# Mutational analysis of a minibinder against KhpA

## The starting design

The starting design was a 66-residue, three-helix minibinder that lay against a largely helical face of the RNA-binding protein KhpA from Thermorudis.

Target sequence: MSGLIRYLASQLVERPDAIQIRSRRRGRAVIIRLSVAPDQLGKVIGREGRIARAMRTLLSIAAIRYGVHASLTIDDQIEPEQQPATEA

Starting binder sequence: SLEKILRNTDPVLYLGGLKVWLKAVKKDMKEAKGGKKAAKEREKIVKRVEKVVAEAEKLVEEMKNQ

Backbone model:
Amino acid sequence: MSGLIRYLASQLVERPDAIQIRSRRRGRAVIIRLSVAPDQLGKVIGREGRIARAMRTLLSIAAIRYGVHASLTIDDQIEPEQQPATEA
Amino acid sequence: SLEKILRNTDPVLYLGGLKVWLKAVKKDMKEAKGGKKAAKEREKIVKRVEKVVAEAEKLVEEMKNQ
């Protein structure tokens, strides 16, 4: 299911390799967190949230087979991969 | 990836959801404002999304012909 969200979001943004996806399962609930660069957030959410709403609908359709309730959180809280160079 | 998703869900419902997604993207791009650079970027996004939907339509049609 997280693969679907990554795939859809990658079509909407300039730097698809900067997308971060995390998922957590709590019983029959699957919580997917999509993080994108701050300058790309509007492209994934869309005005009035219309694109995010469509993505949540798609996620719900995919979740039917697994018998789970999937939820999608979208934010711009990108974790930096590179550690800062610091004094030893 | 799309083929794997279609095999693991109802392909007619999935295609319908993709079309809603395409419609939302197109509407958002129609309402968006900006200069020539922003308009060119929006056109590229729409083309990519249209290609996703077209691929899904083809896969669904192939599944009906099995």

The binder's second helix ran along the interface, placing Y14, L18 and W21 against target L58 and its hydrophobic neighbours, while D28 and E31 formed salt bridges with target R50. The first helix and the following loop met target L4, Y7, I61 and R65, and the third helix lay beside target Q11, L12 and K43. All structures were predicted, and every binding outcome rests on a computed assessment of their interfaces rather than on measurement.

## V20→I, E31→D and R48→T

Binder V20 grazed target A54, E31 paired with target R50, and R48 hydrogen-bonded to the backbone of target Q11. Together, the mutations made predicted binding weaker and were not kept. D31 preserved the salt bridge, and I20 made only marginal contacts. T48 still touched Q11 but lost the hydrogen bond, a plausible cost that could not be separated from the other changes.

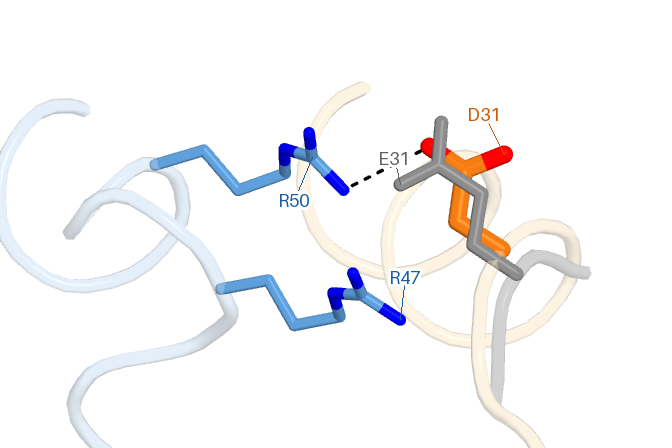
E31→D near target R47 and R50, with the old side chain gray, the new one orange and target residues blue. Throughout, dashed lines are the polar contacts of just the one model drawn; a bond that most other predictions lack is treated as absent in the text.

## L2→A, L18→Y and V49→A

Binder L2 rested on target Y7 and L18 on target L58, while V49 skimmed target Q11 and L12. Following these mutations, the modelled complex showed impaired binding. Y18 additionally reached target L4 and L8, but binder W21 lost contact with L58. The bulky tyrosine may have disturbed the tryptophan's fit, although either alanine could also have contributed.

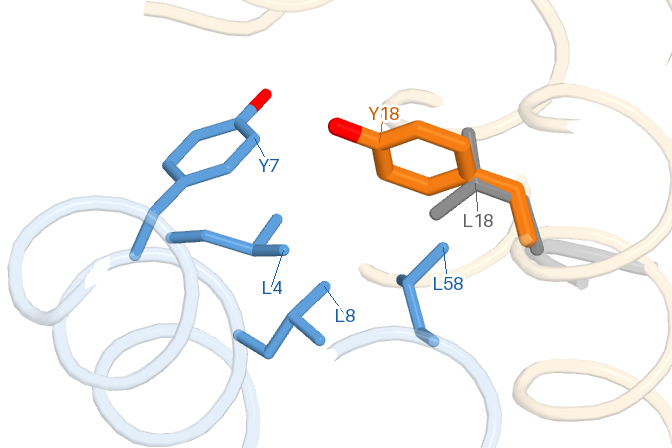
L18→Y among target L4, Y7, L8 and L58.

## L13→F

Binder L13 lay against target I61. Relative to the starting design, L13→F did not appreciably alter the predicted association and was set aside. The ring also reached target R65, which gained a salt bridge to binder D10 but lost a backbone hydrogen bond with binder N8. These changes may have offset one another.

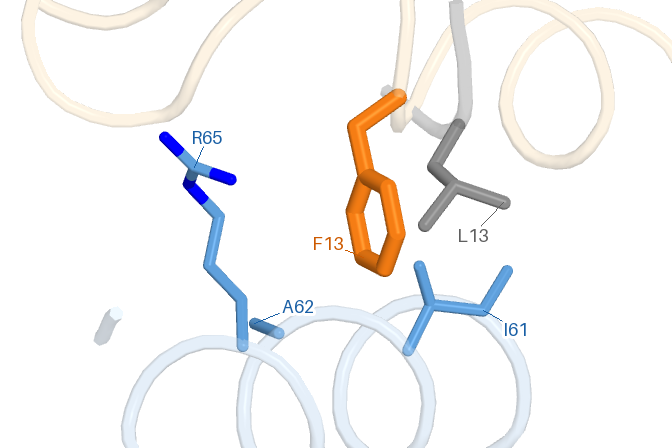
L13→F near target I61, A62 and R65, with the old binder laid onto the new pose.

## V25→M, K27→M and A32→N

Binder V25 contacted target L12 and I51, K27 sat against the like-charged target R50, and A32 had no consistent partner. One would expect this variant to bind far more weakly than the starting design. It could not be placed reliably on the target, so no contacts were available to explain the loss or assign it to one mutation.

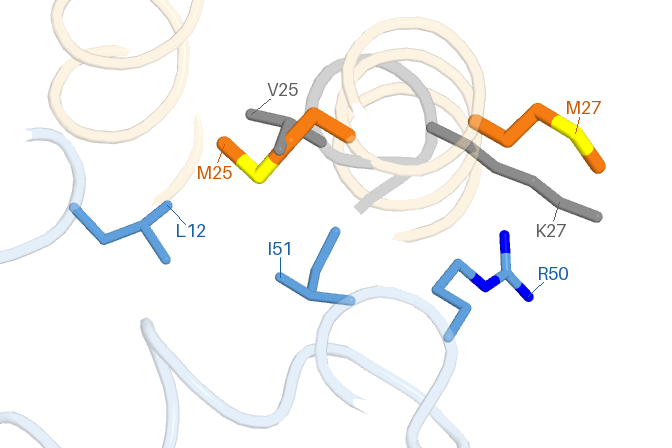
V25→M and K27→M with target L12, R50 and I51.

## L18→M, V20→Y and I45→Y

Binder L18 touched target L58, V20 lay at the edge of target A54, and I45 met target L12 and K43. Under these mutations, predicted affinity held steady, and the starting design was retained. M18 added target L8, Y20 settled on target A54 and T57, and Y45 added target V13. A broader contact surface thus brought no evident benefit.

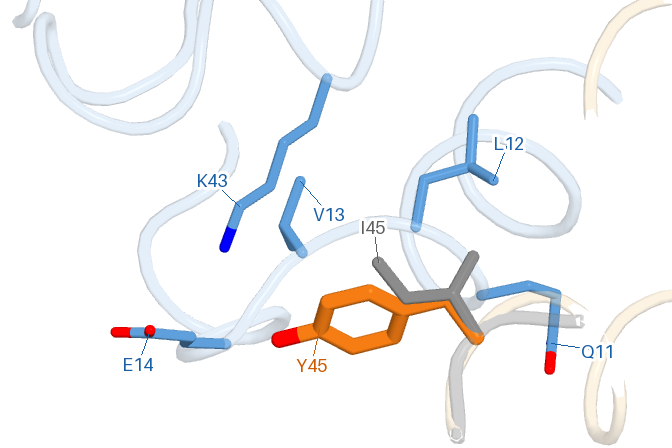
I45→Y beside target Q11, L12, V13, E14 and K43.

## A24→S, E31→N and R48→N

Binder A24 nestled against target R50 and I51, E31 paired with R50, and R48 bonded to the backbone of target Q11. The three mutations made computed binding weaker. S24 and N48 preserved their predecessors' contacts, whereas N31 touched target R47 and lost the salt bridge. Removing a negative charge beside two arginines was a plausible cause, though it was not tested alone.

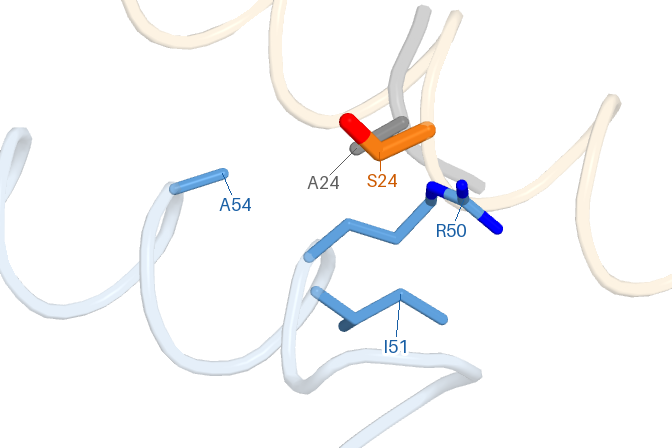
A24→S facing target R50, I51 and A54.

## L13→A

Binder L13, which contacted target I61, was shortened to alanine. Following L13→A, the complex showed improved predicted binding, and this became the best design so far. A13 only brushed I61, and binder N8 lost its backbone hydrogen bond with target R65, so the contacts did not explain the gain. Alanine favours helices and may have let this segment settle more comfortably.

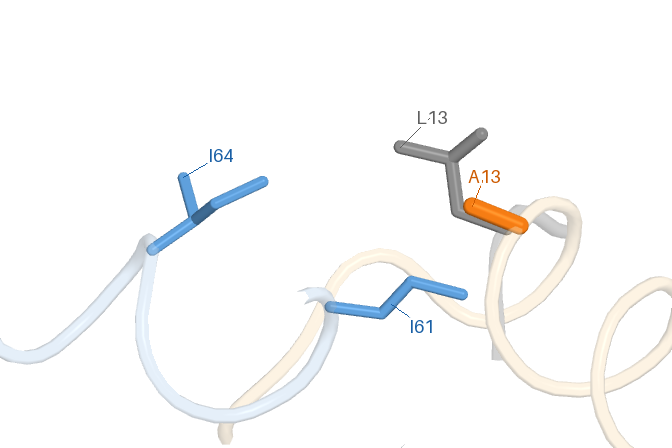
L13→A near target I61 and I64.

## T9→V, Y14→F and K27→E

In the design carrying A13, binder T9 hydrogen-bonded to the backbone of target I61, Y14 lay on target L4 and L58, and K27 adjoined target R50. Relative to that design, the mutations greatly strengthened the predicted association, and all three were carried forward.

V9 rested on target A62 and made a backbone hydrogen bond with target R65, while F14 contacted I61 as well as L4 and L58. Removing two hydroxyl groups probably suited this nonpolar patch. E27 scarcely reached R50, suggesting that any benefit there came from relieving charge repulsion, and binder D28 exchanged its salt bridge with R50 for a packing contact. No single mutation could be credited.

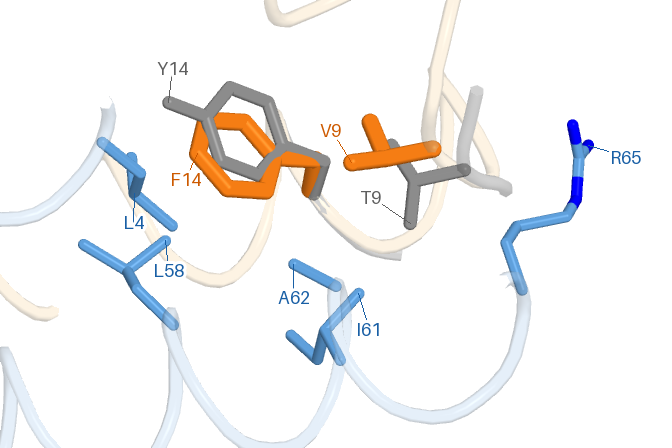
Y14→F and T9→V with target L4, L58, I61, A62 and R65.

## L18→M

Binder L18 still lay against target L58. One would expect the L18→M variant to bind about as tightly as the best design so far, which therefore kept its leucine. Methionine made the same contact, suggesting that either flexible hydrophobic side chain could fill this space.

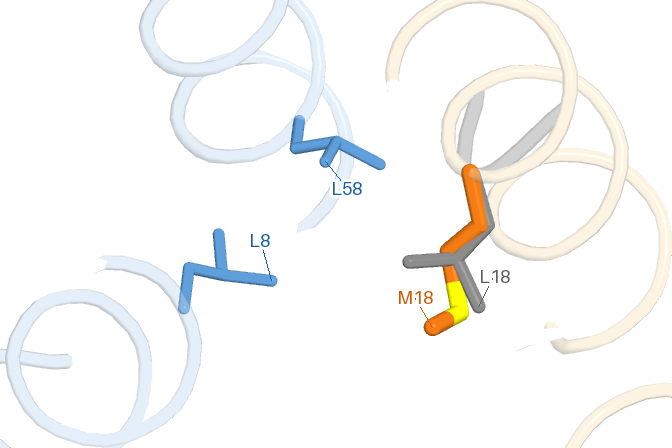
L18→M beside target L8 and L58.

## L18→M, V20→D and W21→F

Binder W21 spanned target L8, Q11, L12, A54 and L58, with L18 also on L58 and V20 just reaching A54. Under these mutations, predicted affinity went down. F21 gained target M55 but lost Q11, and D20 remained marginal. Since L18→M alone had been neutral, the likelier causes were the smaller ring at position 21 or the aspartate, a poor helix former, at position 20.

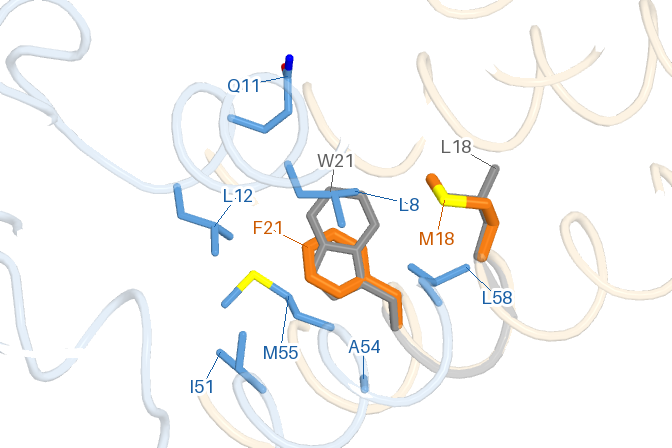
W21→F and L18→M among target L8, Q11, L12, A54, M55 and L58.

## A38→K

Binder A38, in the third helix, made no lasting contact with the target. A38→K made essentially no difference to modelled binding and was not adopted. The lysine likewise found no partner, and a salt bridge that appeared between binder E27 and target R50 brought no apparent advantage.

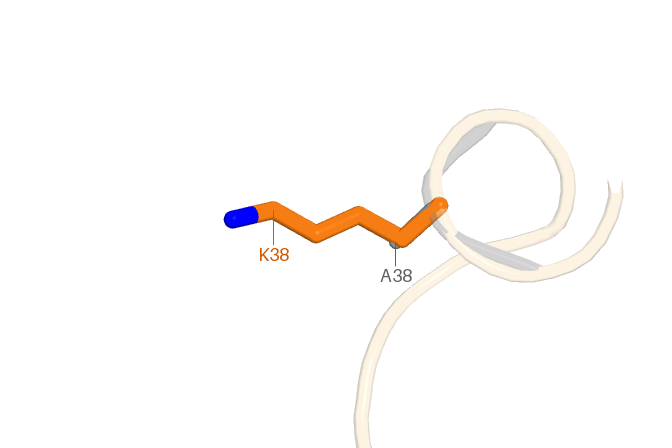
A38→K, with no target residue close enough to be drawn.

## I5→Y, V9→I and I45→V

Binder I5 contacted target L4 and Y7, V9 engaged target A62 and R65, and I45 met target L12 and K43. Following these mutations, the complex showed impaired computed binding. Y5 gained a hydrogen bond to the backbone of target G3, but I9 lacked the backbone bond with R65, and V45 no longer reached K43. These losses may have outweighed the new bond.

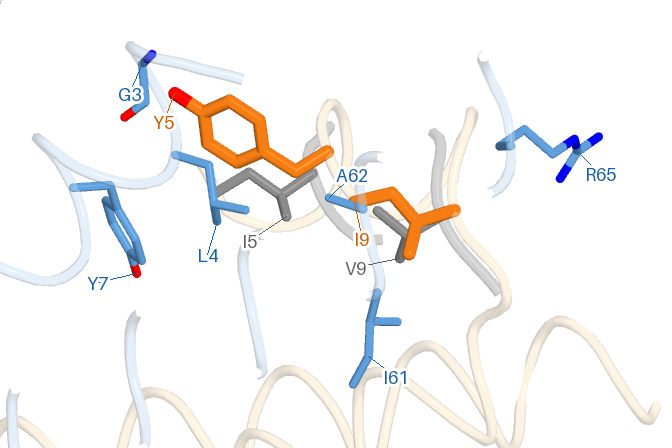
I5→Y and V9→I with target G3, L4, Y7, I61, A62 and R65.

## F14→I, G17→V and V20→W

Binder F14 covered target L4, L58 and I61, G17 lightly touched the latter two, and V20 grazed target A54. Relative to the best design so far, the mutations greatly weakened the predicted association. I14 retained only I61, while V17 met target T57 and L58, and W20 met target R53 and A54. Lost aromatic packing and added bulk may have shifted the binder, since V9 also lost its backbone bond with target R65.

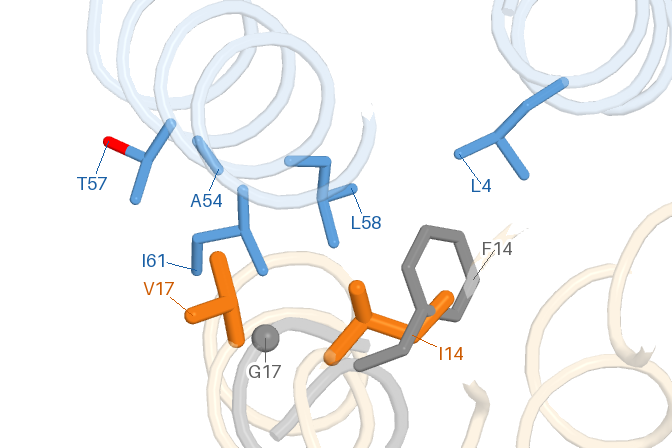
F14→I and G17→V facing target L4, A54, T57, L58 and I61.

## A24→L

Binder A24 sat against target R50 and I51. One would expect the A24→L variant to bind roughly as tightly as the best design so far, and alanine was retained. L24 kept only R50, but binder V25 regained target L12 and D28 recovered its salt bridge with R50. The interface appeared to absorb the larger side chain by trading contacts.

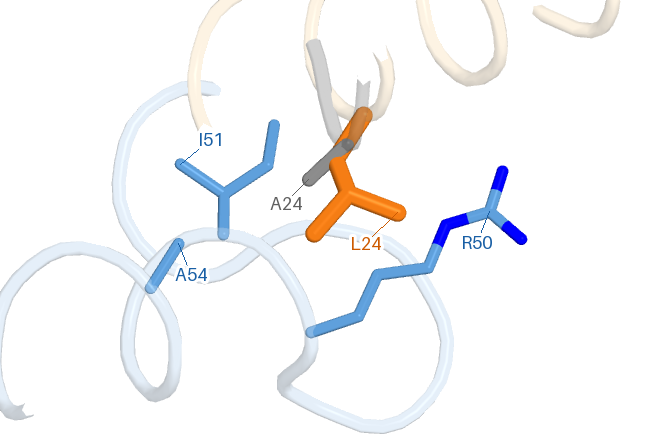
A24→L beside target R50, I51 and A54.

## L18→I, A24→Q and R48→A

Binder L18 contacted target L58, A24 touched target R50 and I51, and R48 bonded to the backbone of target Q11. Under these mutations, modelled affinity fell. I18 and Q24 kept the same partners, whereas A48 could not form the hydrogen bond. That loss offered one explanation, although a β-branched isoleucine might also have fitted the helix less well.

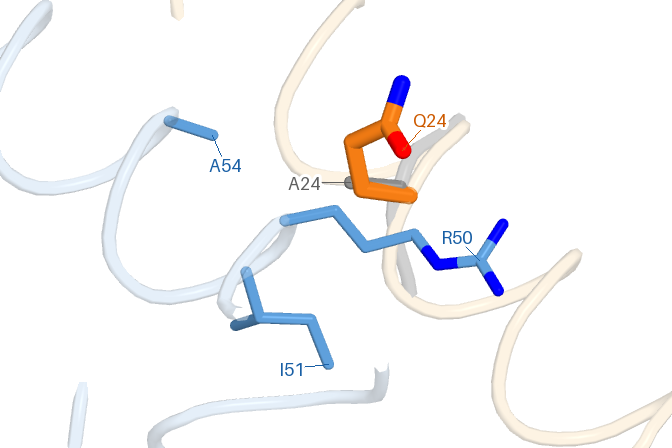
A24→Q near target R50, I51 and A54.

## V9→Q, W21→M and I45→Y

Binder V9 engaged target A62 and R65, W21 bridged target L8, Q11, L12, A54 and L58, and I45 lay on target L12 and K43. The mutations made predicted binding much weaker. Q9 preserved the loop's contacts, Y45 exchanged K43 for target V13 and E14, and M21 lost Q11 and L12. Because Y45 had been tolerated in an earlier combination, loss of the broad tryptophan ring was the leading, though unproven, explanation.

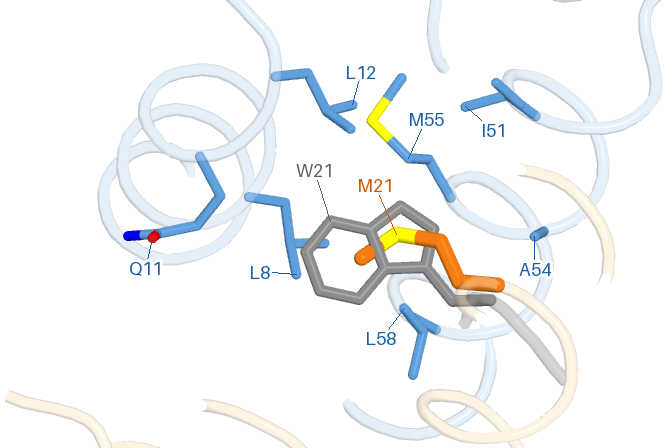
W21→M among target L8, Q11, L12, A54 and L58.

## The final design and the preferences of KhpA

The best design overall carried T9→V, L13→A, Y14→F and K27→E. Its interface was modelled with confidence, and its predicted binding was far stronger than that of the starting design.

Final binder sequence: SLEKILRNVDPVAFLGGLKVWLKAVKEDMKEAKGGKKAAKEREKIVKRVEKVVAEAEKLVEEMKNQ

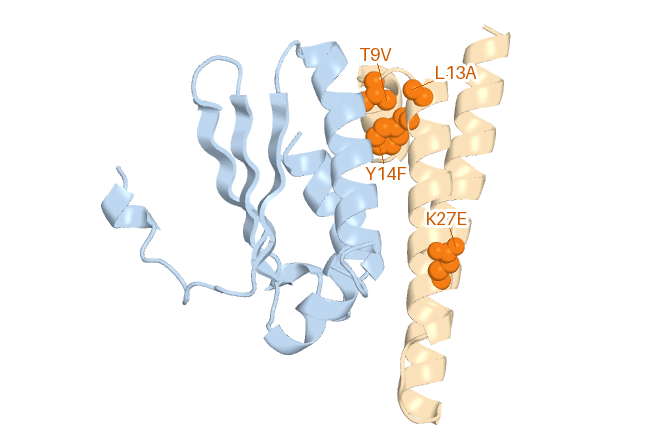
The final complex, with the target pale blue, the binder pale orange and side chains that differ from the start as orange spheres.

The predictions favoured a hydrophobic ridge of binder F14, L18 and W21 against target L4, L8, L12, L58 and I61, with methionine an acceptable alternative at position 18. Beside this ridge they favoured alanine at position 13, the only individually isolated gain, and valine at position 9 against target A62. The best design met target R47 and R50 with an acidic patch of E27, D28 and E31, while V25 and I45 supplied aliphatic packing and R48 bonded to the backbone of target Q11.

The changes to avoid were inferred from combined mutations and are therefore less certain. They included shrinking the aromatic side chains at binder positions 14 and 21, enlarging G17, shortening E31 or R48, and placing a positive charge beside target R50. Extra contacts alone were often unhelpful, and the predictions instead favoured well-fitted nonpolar side chains at the centre with complementary charge at the rim.